The starting design is a 95-residue minibinder that lies along a strand of its target, peroxisomal membrane associated protein 20 (pmp20) from Schizosaccharomyces pombe.

Target sequence: MVAVGSTLPKVTLWENKPEEVVEFPSQGKFIIVGVPGAFTPPCSSQVPGYIANEKQFAAKGISGIYVVAVNDVFVTKAWKKSFDGGEQSGVHFVADWNGEFTKAFDAGFDASGLLGPLRSKRYAAVVENGKVVKVFIENEVTDVDISSADKVLSSL

Starting binder sequence: MIILIEVEMTDPKTGEVYVYFFQVSSPERLEEFLKELMQEILERGVKKIEVRVRADDPELARELAELIVRIFKELGFTNIRVEIRGNEIRVTAEL

A model of the two together, with the target as the first chain:
């Protein structure tokens, strides 16, 4: 399970286009939202809450929100654009195309029955000054409850 | 059945507070989660832990409180305090 008190894996992640690398802040407070897959109904029901609450998260000192999926960058970019206000949103849609971040973060599960051999469990993590300080882990990958934007926001 | 769990622990070396938020569907899943987490707690030398649980009804809450206390006793915690208010439980323990 994702370990509180740990630092983030030093694994390359991408957004927007194949050569654009994501760098997480080393200081301050930000959120990682792990999802099983772009365009799936549960993941697509979760993300609008984070887009709609960007200002509320910022008021709590959150400098960025990073939605991470085991998909390639073409998929995550198209997914971001599919949401109302998505293209204009500051929410990062991050590609972990080879699943290496997800695996190193101990957040993977075998989704070969539907989505592929490795996908991310559904979780949210609050990172402060490079360390994971809060983790919200769903009981089932199809559940959107404790990792929803409202629940994470209320904990801050 | 939905059981919401919040586990707060303080790192004894840094004073930093870390929190897990977890949802489980049964008392058996709660026990599995806490036992797995408690191995990490003991290895880190955590001296103080707080578990907050919200259950569907007060009878389940009492059952879960007894379960959590049993787990903490098995791990060597001796200063265990329990508060039950309806369907909500707060268990604190220290070494």
């Amino acid at each position: 399970m994702v370990a509180v008190g740990s630092t983030l894996p030093k694994v390359t992640l991408w957004e927007n286009k194949p050569e654009e690398v994501v760098e997480f802040p080393s200081q301050g407070k930000f959120i990682i939202v792990g999802v099983p897959g772009a365009f799936t109904p549960p993941c697509s029901s979760q993300v609008p809450g984070y887009i709609a609450n960007e200002k509320q998260f910022a008021a709590k000192g959150i400098s960025g929100i990073y939605v991470v999926a085991v998909n390639d960058v073409f998929v995550t970019k198209a997914w971001k654009k599919s949401f109302d206000g998505g293209e204009q949103s500051g929410v990062h849609f991050v590609a972990d195309w080879n699943g290496e971040f997800t695996k190193a973060f101990d957040a993977g599960f075998d989704a070969s029955g539907l989505l592929g051999p490795l996908r991310s469990k559904r979780y949210a993590a609050v990172v402060e000054n490079g360390k994971v300080v809060k983790v919200f882990i769903e009981n089932e990958v199809t559940d959107v409850d404790i990792s929803s934007a409202d629940k994470v926001l209320s904990s801050l | 059945m939905i059981i919401l769990i919040e586990v707060e622990m303080t790192d004894p070396k840094t004073g930093e507070v870390y929190v897990y938020f977890f949802q489980v569907s049964s008392p058996e899943r709660l026990e599995e989660f806490l036992k797995e987490l408690m191995q990490e707690i003991l290895e880190r030398g955590v001296k103080k832990i707080e578990v907050r649980v919200r259950a569907d009804d007060p009878e389940l809450a009492r059952e879960l409180a007894e379960l959590i206390v049993r787990i903490f006793k098995e791990l060597g915690f001796t200063n265990i305090r329990v508060e039950i208010r309806g369907n909500e439980i707060r268990v604190t323990a220290e070494l």

All structures and binding effects here are computed predictions, not laboratory measurements.

The binder's second strand pairs with the target through backbone hydrogen bonds, from its Val19 and Phe21 to the target's Val133, Val135 and Ile137. Binder Tyr18 and Tyr20 gather around target Val4, while the binder's first helix reaches target Met1.

## Step 1: Phe33 to Trp

Changing phenylalanine 33 to tryptophan, in the binder's first helix, leaves predicted affinity about the same. Either ring rests against target Met1, so the larger one seems to add little. The starting design remains the current lead.

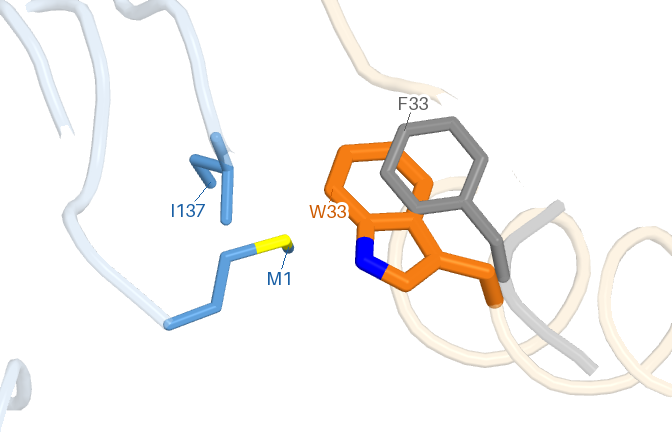
Phenylalanine 33 to tryptophan near target Met1 and Ile137, with the old side chain gray, the new one orange and target residues blue. Dashes in these pictures mark polar contacts in a single prediction; the text goes by what most predictions agree on, which may be fewer bonds.

## Step 2: Phe33 to Ser

Editing phenylalanine 33 to serine makes no appreciable difference to modelled binding. The small side chain only grazes target Met1 and Asn139, but binder Tyr20 gains contact with target Val2 and Ile137, which may compensate. The edit is set aside.

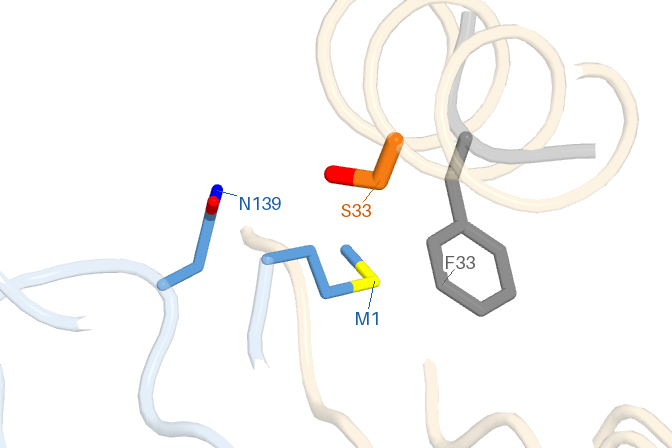
Phenylalanine 33 to serine, with target Met1 and Asn139.

## Step 3: Phe33 to Thr

With phenylalanine 33 to threonine, predicted affinity again holds level. Threonine hardly reaches target Met1, which suggests that the ring's contact there is dispensable. The current lead is unchanged.

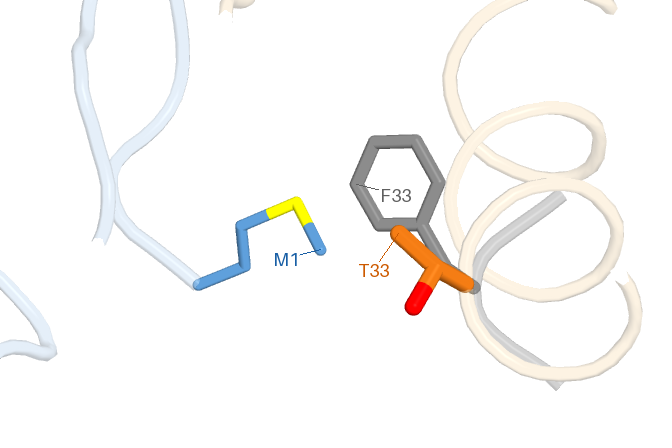
Phenylalanine 33 to threonine beside target Met1.

## Step 4: Phe33 to Leu

Changing phenylalanine 33 to leucine is expected to enhance affinity, and the edit is kept. Leucine only brushes target Met1, much like serine and threonine, so the contacts do not explain the gain. A medium-sized hydrophobic residue may simply suit the binder's own helix.

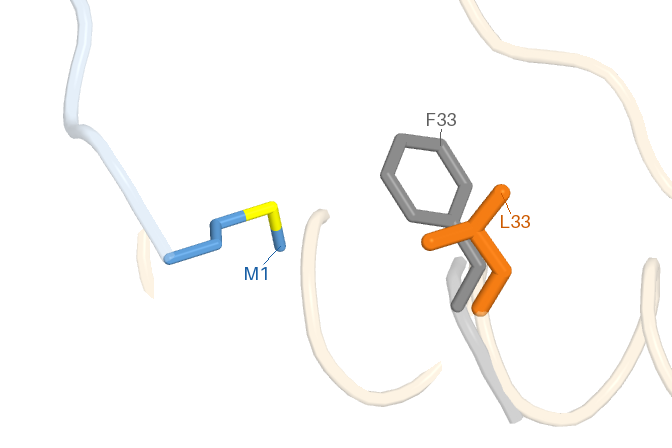
Phenylalanine 33 to leucine beside target Met1.

## Step 5: Ile2 to Arg

The edit is isoleucine 2 to arginine, in a loop at the binder's N-terminus, and predicted affinity rises. Isoleucine has no consistent partner on the target, whereas arginine forms a salt bridge with target Asp145. That attraction appears to outweigh the nearby positive charge of target Lys151. Arg2 joins the current lead.

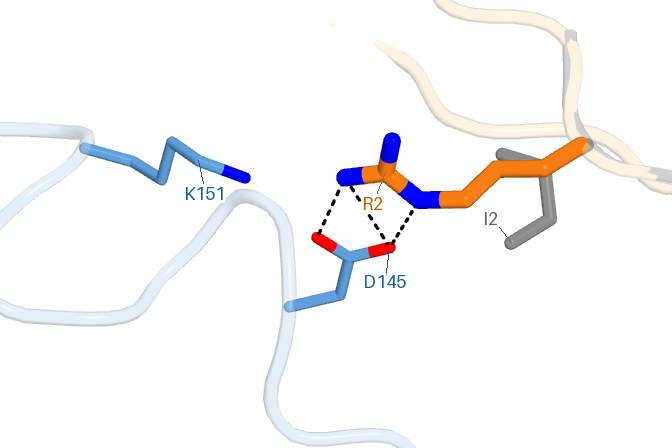
Isoleucine 2 to arginine, with target Asp145 and Lys151.

## Step 6: Gln23 to Asp

Switching glutamine 23 to aspartate, on the binder's second strand, is predicted to destabilize the complex. Glutamine only skims the adjacent target loop. Aspartate hydrogen bonds to the backbone of target Asn139 and meets Ile146, but it also brings a negative charge close to the target's Glu138, Asp143 and Asp145. Repulsion is the likely cost, and the edit is dropped.

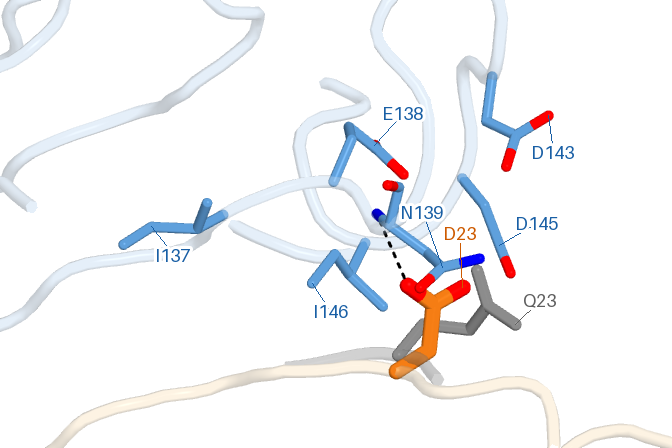
Glutamine 23 to aspartate among target Glu138, Asn139, Asp143, Asp145 and Ile146.

## Step 7: Phe22 to Val

Editing phenylalanine 22 to valine, on the same strand, makes the design less likely to bind, by the model. The ring lies against target Met1 and Ile137, while valine makes only glancing contact with Ile137 and Ile146. It is probably too short to cover this hydrophobic patch, so Phe22 stays.

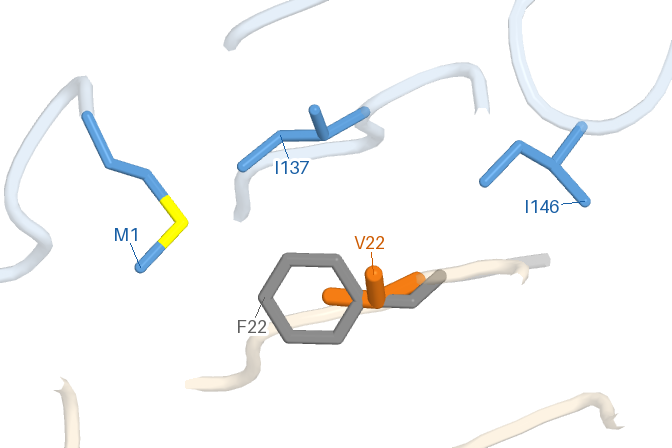
Phenylalanine 22 to valine, with target Met1, Ile137 and Ile146.

## Step 8: Gln23 to Asn and Glu40 to Arg

Together, glutamine 23 to asparagine and glutamate 40 to arginine are predicted to stabilize the complex. Asn23 replaces glutamine's loose contacts with hydrogen bonds to target Asp145 and the Asn139 backbone, and it sits against Ile146. It offers roughly aspartate's shape without the charge.

On the binder's first helix, Glu40 only grazes target Ala3 and Val4, whereas Arg40 makes a salt bridge with target Asp106. Either edit could account for the gain, and both carry forward.

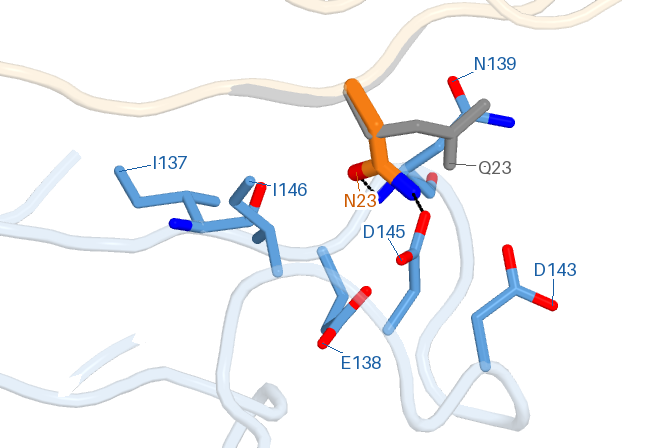
Glutamine 23 to asparagine among target Glu138, Asn139, Asp143, Asp145 and Ile146.

## Step 9: Tyr20 to Leu

With tyrosine 20 to leucine, in the binder's pairing strand, predicted affinity falls. Tyrosine contacts target Met1, Val4 and Val135 and hydrogen bonds to the backbone of Val2 and Val4. Leucine touches target Val135 and Ile137 but has no hydroxyl for such bonds, which probably loosens the hold on the target's N-terminus. The current lead keeps Tyr20.

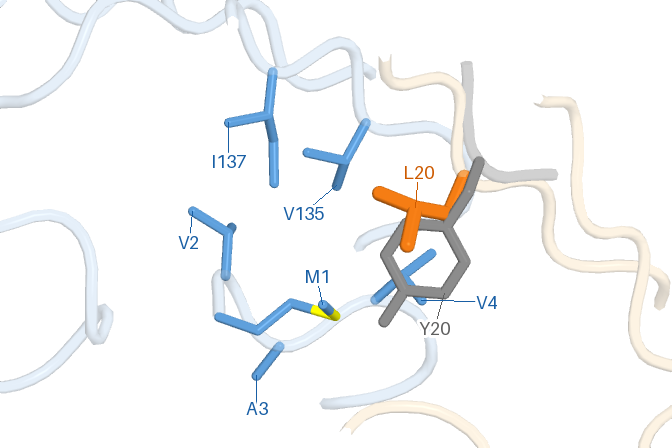
Tyrosine 20 to leucine, with target Met1 through Val4, Val135 and Ile137.

## Step 10: Phe21 to Tyr

Changing phenylalanine 21 to tyrosine has little effect on expected affinity. Both rings lie against target Lys134, Phe136, Ile146 and Ser155, and the strand pairing persists. The added hydroxyl finds no new hydrogen bond to the target, and Phe21 stays.

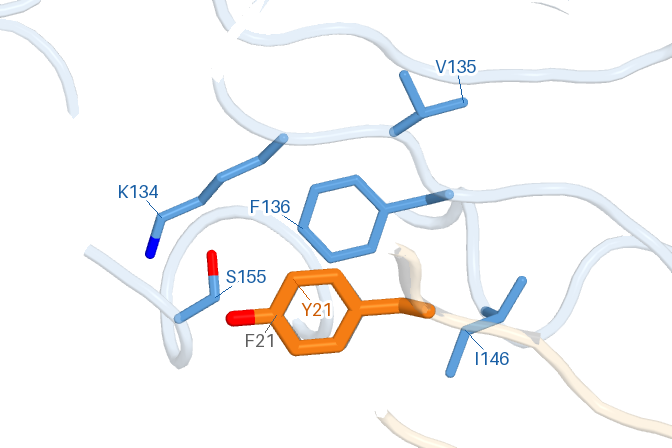
Phenylalanine 21 to tyrosine, with target Lys134, Phe136, Ile146 and Ser155.

## Step 11: Phe22 to Asp and Asn23 to Gln

Combining phenylalanine 22 to aspartate with asparagine 23 to glutamine makes the design far less likely to bind, by the model. The binder can no longer be placed reliably, so its new contacts are unknown. The pair removes the ring that covers target Met1 and Ile137 and the asparagine that bonds to the acidic loop. A charge facing a hydrophobic patch is a plausible cause, since earlier leads tolerate Gln23, but this step does not separate the edits. Neither is kept.

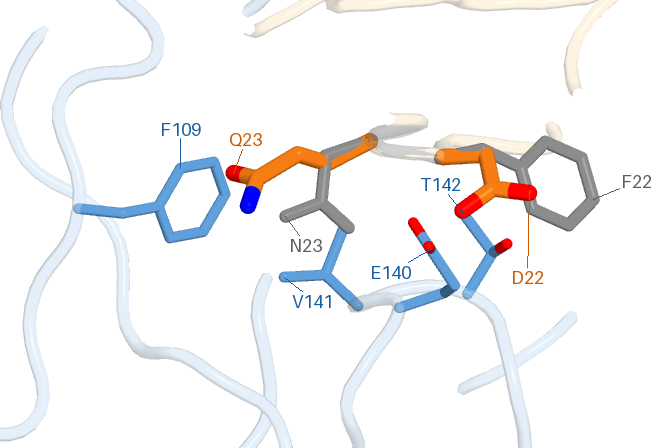
Phenylalanine 22 to aspartate and asparagine 23 to glutamine, with the old binder overlaid on the new pose near target Phe109, Glu140, Val141 and Thr142.

## Step 12: Ser25 to Tyr

Editing serine 25 to tyrosine, in the loop after the binder's second strand, is expected to enhance affinity slightly. Serine scarcely reaches target Asn139. Tyrosine leans on that residue and hydrogen bonds to target Asp143, so its extra reach seems useful. Binder Asn23 also gains a hydrogen bond to target Glu138. Tyr25 enters the current lead.

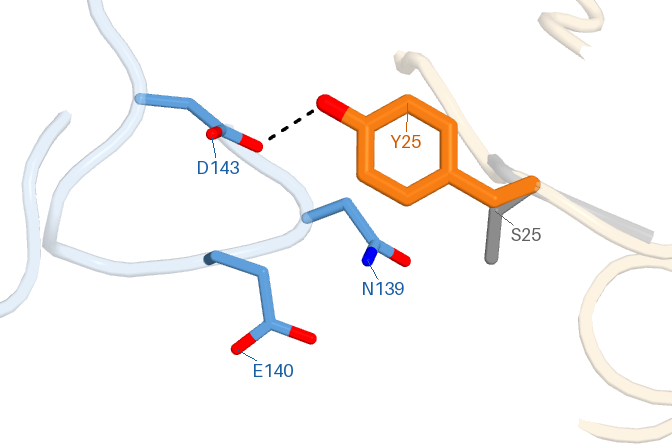
Serine 25 to tyrosine, with target Asn139, Glu140 and Asp143.

## Step 13: Met9 to Tyr

After methionine 9 to tyrosine, on the binder's first strand, predicted affinity is essentially unchanged. Both side chains contact target Val4, so the ring brings no new partner, and binder Tyr20 gives up some of its contacts. Met9 remains.

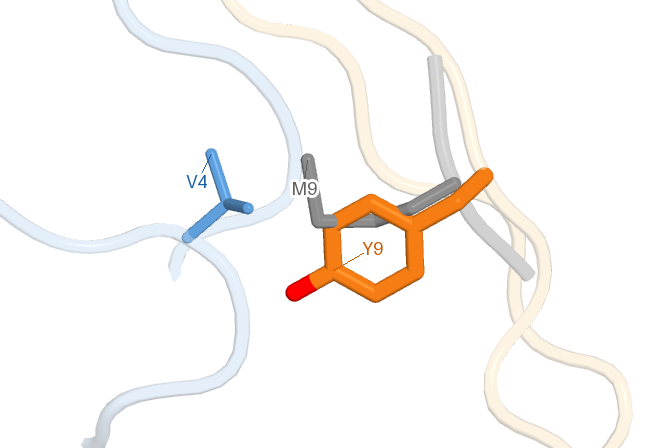
Methionine 9 to tyrosine beside target Val4.

## Step 14: Phe21 to Met and Arg40 to Phe

Pairing phenylalanine 21 to methionine with arginine 40 to phenylalanine is expected to reduce affinity. Met21 retains the backbone hydrogen bonds and the contact with target Phe136, but loses target Lys134, Ile146 and Ser155. Phe40 trades the salt bridge to target Asp106 for contact with Ala3 and Val4. Either loss could be responsible, and both edits are dropped.

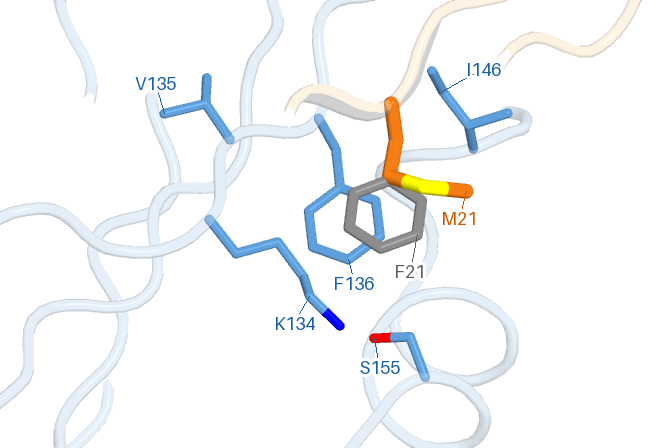
Phenylalanine 21 to methionine, with target Lys134, Phe136, Ile146 and Ser155.

## The final design and what pmp20 favors

The best design is the lead from step 12, which differs from the start by Arg2, Asn23, Tyr25, Leu33 and Arg40. Its interface is modelled with confidence, and it is predicted to be far more likely to bind than the starting design.

Final binder sequence: MRILIEVEMTDPKTGEVYVYFFNVYSPERLEELLKELMQRILERGVKKIEVRVRADDPELARELAELIVRIFKELGFTNIRVEIRGNEIRVTAEL

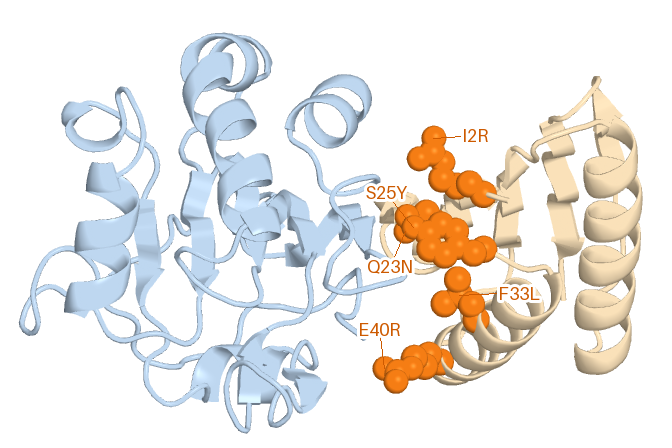
The final complex, with the target pale blue, the binder pale orange and side chains that differ from the start as orange spheres.

The predictions favor a binder strand that pairs with the target through positions 19 and 21 and carries a run of aromatic side chains. Tyrosine at 20 bonds to the target's N-terminal backbone, phenylalanine or tyrosine at 21 covers the surface around target Phe136, and phenylalanine at 22 spans target Met1 and Ile137.

Around that core, they favor positive or neutral partners for the target's acidic residues: arginine at 2, asparagine at 23 together with arginine at 40, and, more modestly, tyrosine at 25. Binder position 33 is tolerant, with leucine preferred. The predictions argue against smaller aliphatic residues at 20 or 22 and a negative charge at 23, as well as the combinations of Asp22 with Gln23 and Met21 with Phe40.